Scientist: The target is the DUF6036 family nucleotidyltransferase from Actinomyces wuliandei: MSSTPAGDEPHPGPPLTGERLLGLFGLVEEGLARRGEHAVLFVVGGAAIALAYDAARSTRDVDALFRPAPVVREVIEEVAAREGLEPDWVNDAAKGFLPGDDPEARTVLEARHLLVQVASPAYLLAMKIHSGRGRRDMDDAARLAVLTGSLSSCLCERVDQR

The starting minibinder is: QNFEEDEEIRAFIKELYNKYKGLSFEEFYELVDESLDELEEKFFKELPEEYKNDEEFKEKFSETIFDRIRKILKEVAKELSQ

Co-folded model of the target and the binder:
Amino acid sequence: MSSTPAGDEPHPGPPLTGERLLGLFGLVEEGLARRGEHAVLFVVGGAAIALAYDAARSTRDVDALFRPAPVVREVIEEVAAREGLEPDWVNDAAKGFLPGDDPEARTVLEARHLLVQVASPAYLLAMKIHSGRGRRDMDDAARLAVLTGSLSSCLCERVDQR
Amino acid sequence: QNFEEDEEIRAFIKELYNKYKGLSFEEFYELVDESLDELEEKFFKELPEEYKNDEEFKEKFSETIFDRIRKILKEVAKELSQ
């Protein structure tokens, strides 16, 4: 099936759950290990939600900063070929919209050759304000999910402590 | 104006109230209001370093993220206080 040239058009592949993503990151780690390389991924957007904040969510692709970019991109493409994914199933298209370093980034995978962190709730929400000039920020539904989930947790704690 | 998002927030608030039916609505409202204040202060401390002391950014953050849910909480309170 032909792929679309525009980045916002639908993709035919199955959605990726947080559990599936962690498995795929394991394959990325293996690819890095074979190369004797180490890498860090900083995940934002819908993938961050699926990994850390809402297990019921899935995502079509993974928006991330990654370094070192050449070797990570190579391994991402290798995993994609094996698993039937788009070559850029992890991509750094959002890098121009990120509001700096995330002091509260959360680690979701810490392996010998790969560290995967997801953006904190405050960072994900701040992206909307920072990226007001761009398009690849977290969508409104995902932003709402982060806010309502955080509020539910805060309220639950207060009710439990009564 | 995003009416879809507002209706999702409204439904969320009502679902939370139903979840905590052991509370009077006044008790529920107070706990949610306090939770929103607490969460906002938490997020201000967790913002990227360049924004932690940027009052203009913090004001936009509050307006964009929290003021909508606060407004809708007040609307639901009026609706249910009859």
């Amino acid at each position: 099936m032909s792929s679309t040239p525009a980045g916002d058009e639908p993709h035919p592949g199955p959605p990726l759950t947080g559990e599936r993503l962690l498995g795929l990151f394991g394959l990325v780690e293996e690819g890095l290990a074979r190369r004797g390389e180490h890498a860090v991924l900083f995940v934002v957007g819908g993938a961050a939600i699926a990994l850390a904040y809402d297990a019921a969510r899935s995502t079509r692709d993974v928006d991330a900063l990654f370094r070192p970019a050449p070797v990570v991109r190579e391994v991402i493409e290798e995993v994609a070929a094996r698993e039937g994914l788009e070559p850029d199933w992890v991509n750094d298209a959002a890098k121009g919209f990120l509001p700096g370093d995330d002091p509260e980034a959360r680690t979701v995978l810490e392996a010998r050759h790969l560290l995967v962190q997801v953006a904190s709730p405050a960072y994900l929400l701040a992206m909307k304000i920072h990226s007001g000039r761009g398009r690849r920020d977290m969508d409104d539904a995902a932003r709402l999910a982060v806010l309502t989930g955080s509020l539910s947790s805060c309220l639950c704690e207060r009710v439990d402590q009564r | 104006q995003n009416f879809e998002e507002d209706e999702e927030i409204r439904a969320f608030i009502k679902e939370l109230y139903n979840k905590y039916k052991g509370l009077s609505f006044e008790e529920f409202y107070e706990l949610v209001d306090e939770s929103l204040d607490e969460l906002e202060e938490k997020f201000f401390k967790e913002l990227p370093e360049e924004y932690k002391n940027d009052e203009e950014f913090k004001e936009k953050f509050s307006e964009t993220i929290f003021d909508r849910i606060r407004k809708i909480l007040k609307e639901v309170a009026k609706e249910l206080s009859q």

All structures and outcomes here are computed predictions, with no measurements behind them.

The first step is E50K, where the binder's loop residue Glu50 only grazes target Pro99 and Gly100. Does binding get worse or better?

Colleague: Better, by prediction, so this becomes the template, the design we build on. Lys50 rests against target Pro99, and binder Tyr51 gains target Ala126, which suggests a better-seated loop.

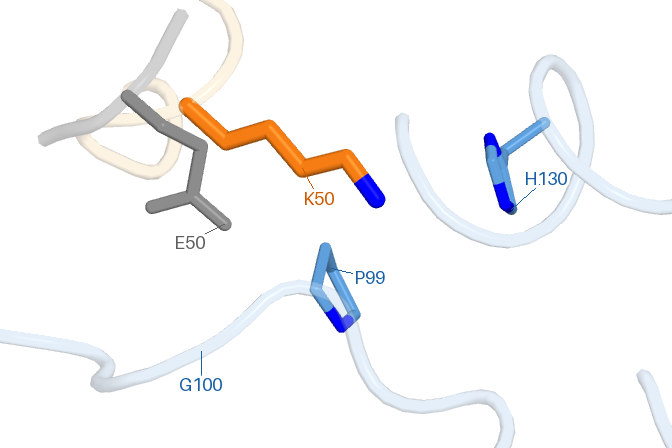
E50K near target Pro99, Gly100 and His130, with the old side chain gray, the new one orange and target residues blue. Here and below, any dashes link polar atoms that lie close in one sampled model; only those that persist from model to model count as bonds in the text.

Scientist: In the template, Phe12 meets target Thr148 and Leu151, Leu31 meets Arg162, Tyr51 hydrogen-bonds to His130, and Lys60 meets Ile129. Is F12L/L31M/Y51L/K60E harmful or helpful?

Colleague: Very harmful, as modelled. Met31 reaches more target residues and Glu60 pairs with target Arg133, but Leu12 loses Leu151 and Leu51 loses the hydrogen bond. Removing the aromatic rings may outweigh the gains.

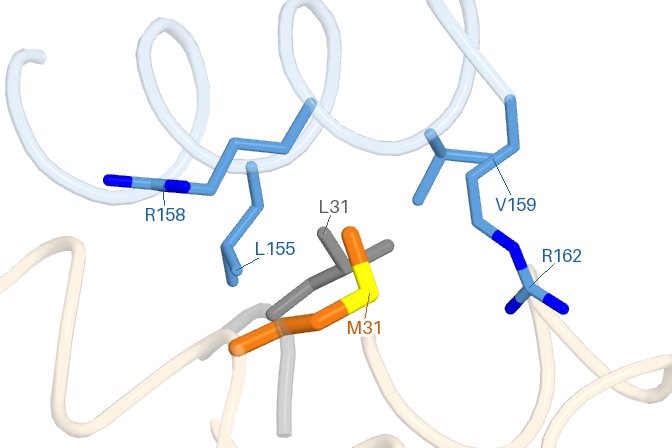
L31M beside target Leu155, Arg158, Val159 and Arg162.

Scientist: Binder Glu46, in helix 2, lies against the like-charged target Glu104. Evaluate the effect of E46D on affinity.

Colleague: Predicted affinity decreases. Asp46 keeps the same neighbor, so shortening probably relieves no repulsion, and binder Arg68 now approaches another like charge, target Arg143.

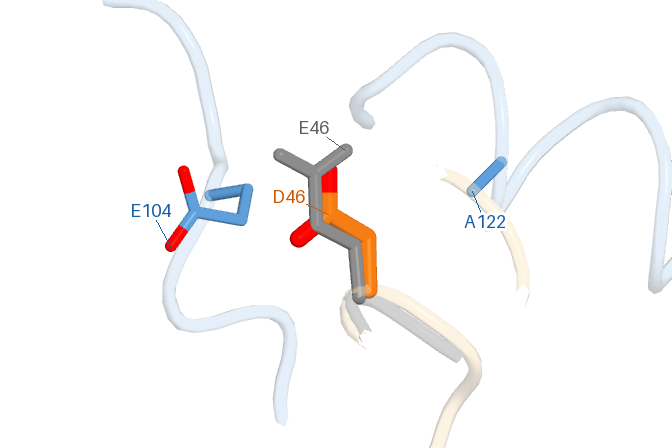
E46D beside target Glu104 and Ala122.

Scientist: Binder Glu34 forms a salt bridge with target Arg158, while Leu36, Thr64 and Ile69 touch target Leu151, Ile129 and Leu147, respectively. Is binding worse or better with E34N/L36E/T64V/I69T?

Colleague: Far worse in the prediction, which cannot place the binder reliably. Losing a salt bridge and putting polar groups against leucines could both contribute.

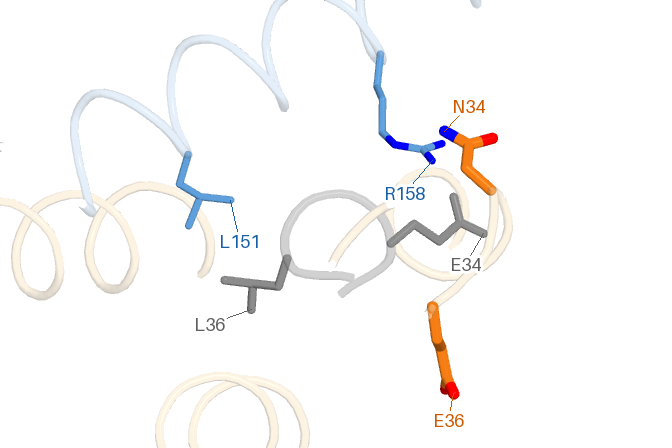
L36E and E34N overlaid on the template's pose, near target Leu151 and Arg158.

Scientist: Does E46Y, removing the binder's charge beside target Glu104, harm or help the complex?

Colleague: It harms the modelled complex greatly. Tyr46 hydrogen-bonds to target Asp102 and touches Pro103, Ala122 and Tyr123, but binder Lys50, Phe61 and Phe66 lose target Pro99, Ala126 and Leu147. Accommodating the ring may shift the whole binder.

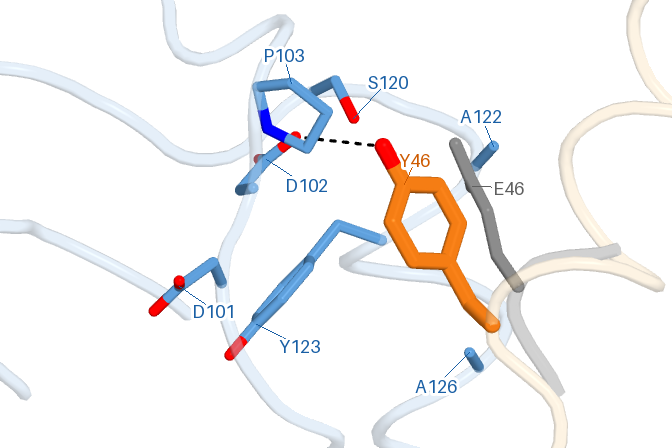
E46Y near target Asp102, Pro103, Ala122 and Tyr123, with the old binder overlaid on the new pose.

Scientist: Binder Leu36 and Ile69 touch target leucines, Pro48 meets target Pro99 and Tyr123, and Phe61 meets target Leu125 and Ala126. What does L36I/P48S/F61Y/I69L do to affinity?

Colleague: Computed affinity falls sharply, with no dependable bound arrangement. A looser loop or a buried hydroxyl might be responsible, but the effects can't be separated.

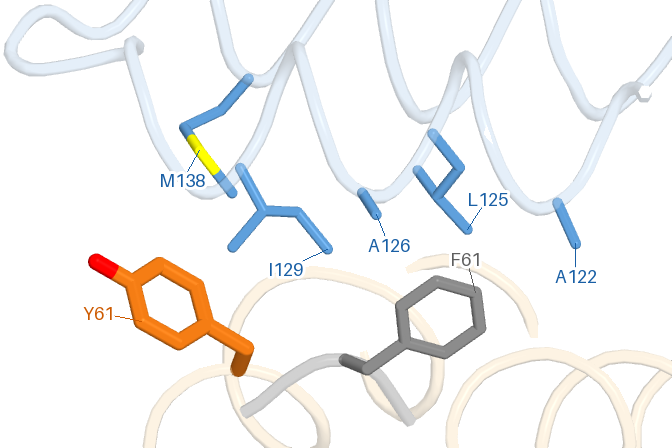
F61Y among target Leu125, Ala126 and Ile129.

Scientist: Binder Ser35, in helix 2, sits against target Cys154. Does S35A make binding worse or better?

Colleague: Worse, the prediction says. Ala35 touches target Leu155 instead, binder Glu27 loses its salt bridge to target Arg162, and binder Ile65 loses target Ile129 and Arg143. Serine may help position the helix.

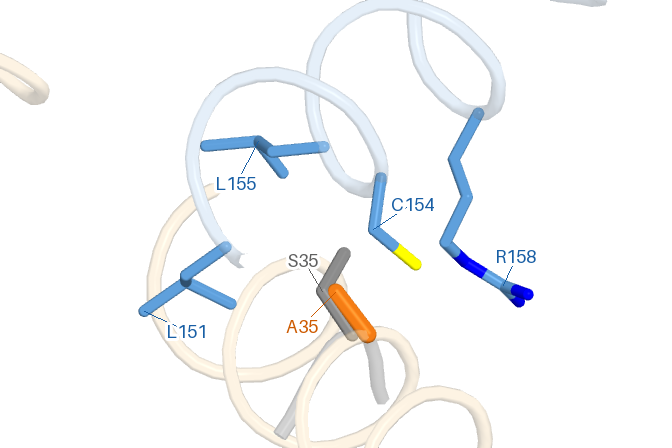
S35A near target Cys154 and Leu155.

Scientist: Is S35A/L36A/F43W/K60D harmful or helpful? Binder Phe43 covers target Pro121, Ala122 and Leu125, and the others touch target Cys154, Leu151 and Ile129.

Colleague: It is predicted to be very harmful. Trp43 adds target Leu147 and Ser150, while Ala36 and Asp60 hardly reach their partners. The larger ring may disturb nearby packing, though nothing isolates it.

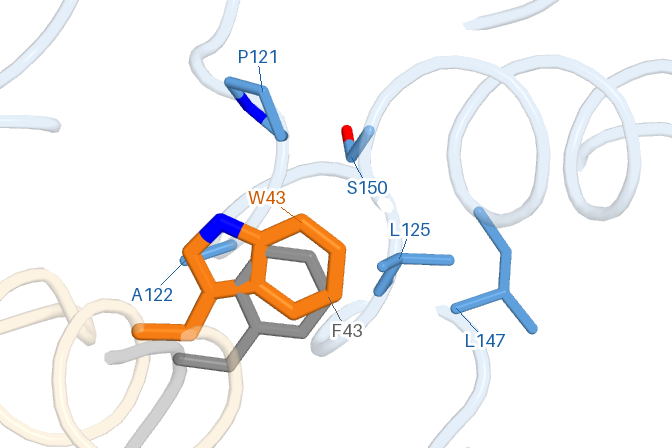
F43W among target Pro121, Ala122, Leu125, Leu147 and Ser150.

Scientist: Evaluate S35I, which puts a branched side chain beside target Cys154.

Colleague: Expected affinity decreases, although Ile35 reaches target Leu151, Cys154, Leu155 and Arg158. Since alanine also does worse, this site may prefer a small polar group to extra hydrophobic contact.

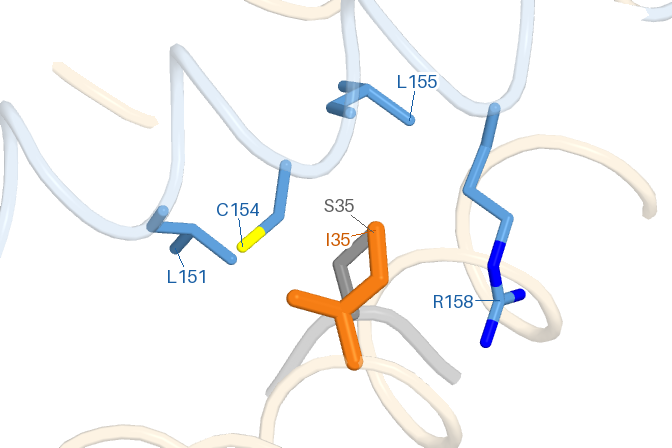
S35I among target Leu151, Cys154, Leu155 and Arg158.

Scientist: Binder Leu31, Ser35 and Lys60 contact target Arg162, Cys154 and Ile129, and Leu47 skims target Ala122 and Ala126. Is L31H/S35L/L47F/K60Y worse or better?

Colleague: Much worse, as computed, and the binder's placement is uncertain. Replacing Ser35 plausibly contributes, but there are no trustworthy contacts to explain it.

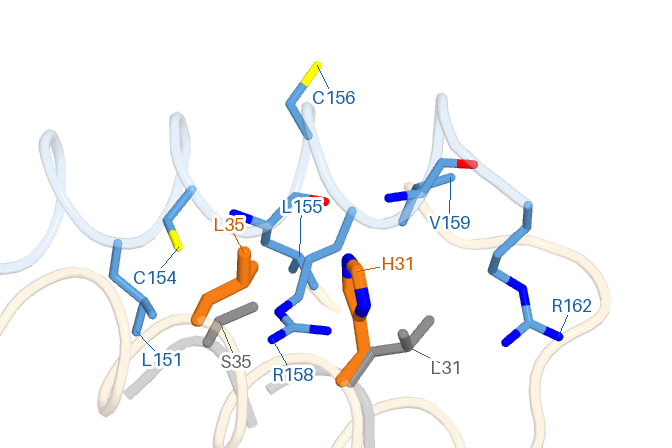
S35L and L31H overlaid on the template's pose, near target Cys154, Leu155 and Arg162.

Scientist: Binder Glu5 pairs with target Arg143, Phe12 covers Thr148 and Leu151, and Tyr51 bonds to His130. Binder Ile65 touches target Leu125, Ile129, Arg143 and Leu147. Does E5L/F12E/Y51W/I65L harm or help?

Colleague: It harms predicted binding severely. The salt bridge and hydrogen bond disappear, Glu12 has no lasting contact, and Leu65 keeps only target Leu125. A charge probably suits Phe12's largely nonpolar site poorly.

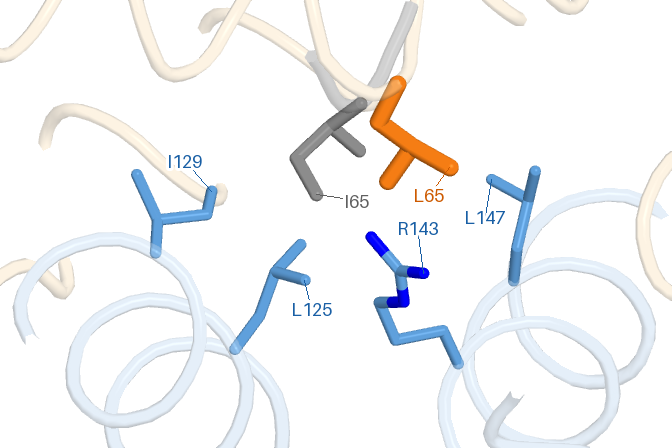
I65L near target Leu125, Ile129, Arg143 and Leu147.

Scientist: Binder Ile72, in helix 3, has no persistent contact with the target. How does I72V affect affinity?

Colleague: Predicted affinity increases, so I72V joins E50K in the template. Val72 also stays off the target, so the contacts don't explain the gain.

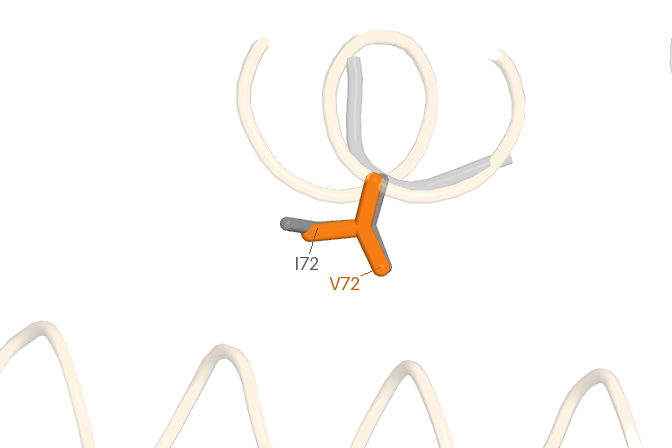
I72V, with no target residue close enough to draw.

Scientist: Binder Thr64, on the same helix, leans on target Ile129. Does binding get worse or better with T64M?

Colleague: Most likely neither, by prediction, and the template keeps Thr64. Methionine meets the same isoleucine, so its length apparently adds little.

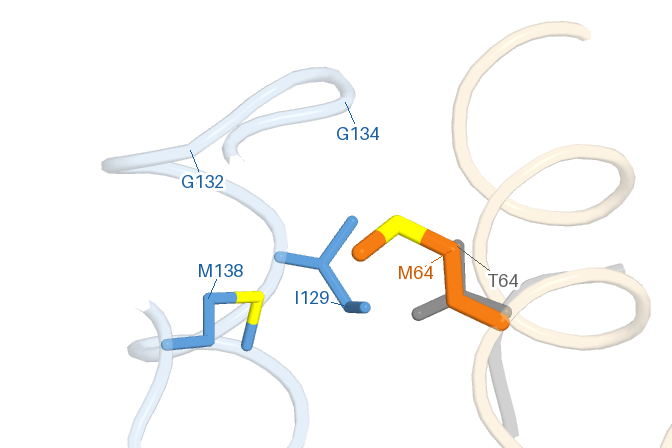
T64M near target Ile129 and Met138.

Scientist: Binder Gln1 hydrogen-bonds to target Asp140, Glu5 pairs with Arg143, Leu36 meets Leu151, and Ile65 lies among Leu125, Ile129, Arg143 and Leu147. Is Q1S/E5D/L36A/I65Y harmful or helpful?

Colleague: Helpful, as modelled, and all four enter the template. Tyr65 hydrogen-bonds to the backbone of target Leu125 while retaining Leu147, and binder Asp5 and Glu8 form salt bridges with target Arg136. These polar links may outweigh the contact given up at Ser1 and Ala36, though no single substitution can take the credit.

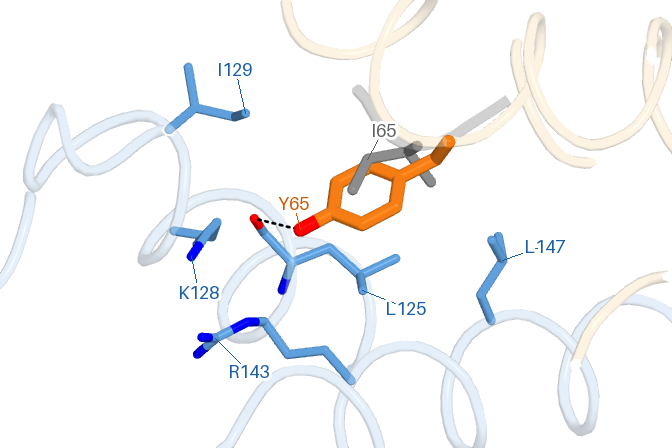
I65Y among target Leu125, Lys128, Ile129, Arg143 and Leu147.

Scientist: The binder's loop residue Pro48 nestles against target Pro99, Tyr123 and Ala126. Evaluate P48L.

Colleague: Computed affinity drops steeply, and no reliable complex emerges. Proline's compact, rigid ring probably shapes the loop, which also fits the step containing P48S.

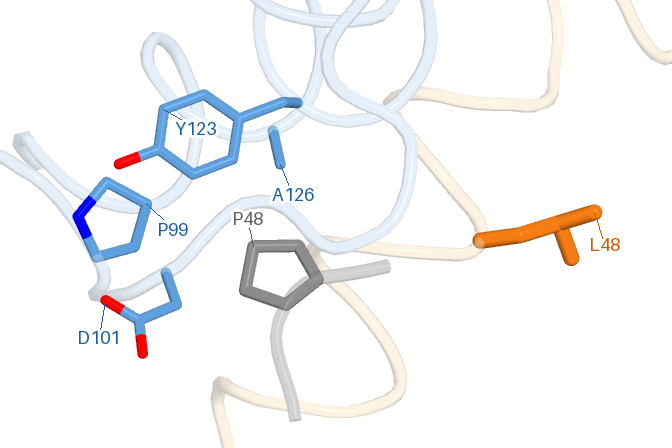
P48L overlaid on the template's pose, near target Pro99, Tyr123 and Ala126.

Scientist: Binder Phe12 and Ser35 contact the target between Thr148 and Leu155, Phe43 covers the patch around target Ala122, and Tyr51 bonds to target His130. Is F12G/S35V/F43R/Y51R worse or better?

Colleague: Far worse, with no credible docking predicted. Stripping three aromatic rings probably removes much of the hydrophobic fit.

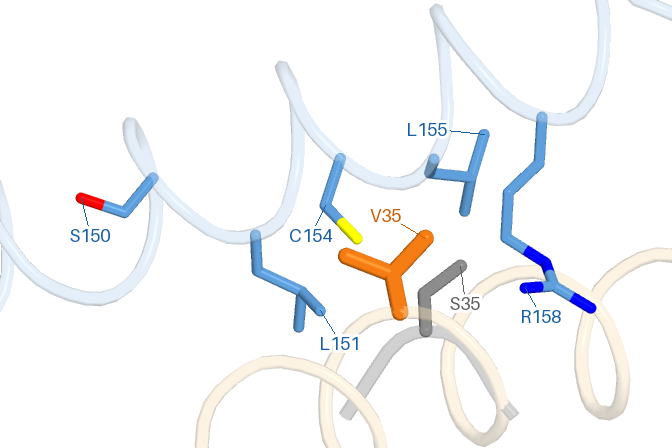
S35V overlaid on the template's pose, near target Leu151, Cys154 and Leu155.

Scientist: Is Y51M alone, replacing the hydrogen-bond partner of target His130, harmful or helpful?

Colleague: Very harmful in the prediction, leaving the binding mode unresolved. Methionine lacks tyrosine's hydroxyl-bearing ring, as do the earlier leucine, tryptophan and arginine, so that group likely matters.

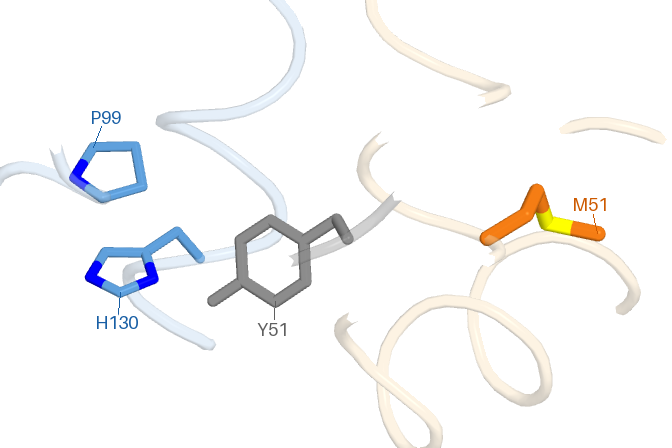
Y51M overlaid on the template's pose, near target Pro99 and His130.

Scientist: Which design is best overall, and what does this target want?

Colleague: The best carries Q1S/E5D/L36A/E50K/I65Y/I72V. It is predicted to bind far better than the start, with a confidently modelled interface.

Its sequence is: SNFEDDEEIRAFIKELYNKYKGLSFEEFYELVDESADELEEKFFKELPEKYKNDEEFKEKFSETYFDRIRKVLKEVAKELSQ

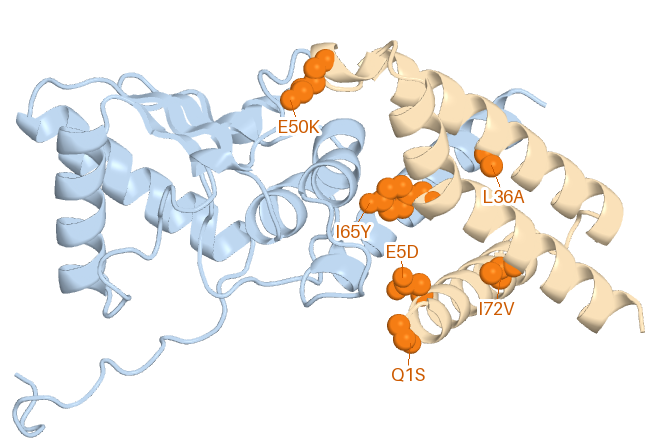
The final complex, with the target pale blue, the binder pale orange and side chains differing from the start as orange spheres.

Colleague: The predictions favor a hydrophobic face, with binder Phe12, Phe43, Phe57, Phe61 and Phe66 covering the target around Leu125, Ile129, Leu147 and Leu151. In the binder's loop, they favor rigid Pro48, Lys50 beside target Pro99, and Tyr51 bonded to target His130. They also prefer small, polar Ser35, Glu46 over aspartate or tyrosine, and Val72 away from the interface. Tyr65 reaching the target backbone and helix 1 acids facing target Arg136 look favorable too, though only as a group.

They disfavor stripping the aromatic rings, putting charges against hydrophobic patches, and adding bulk at binder positions 35 or 46, where new local contacts come with losses elsewhere.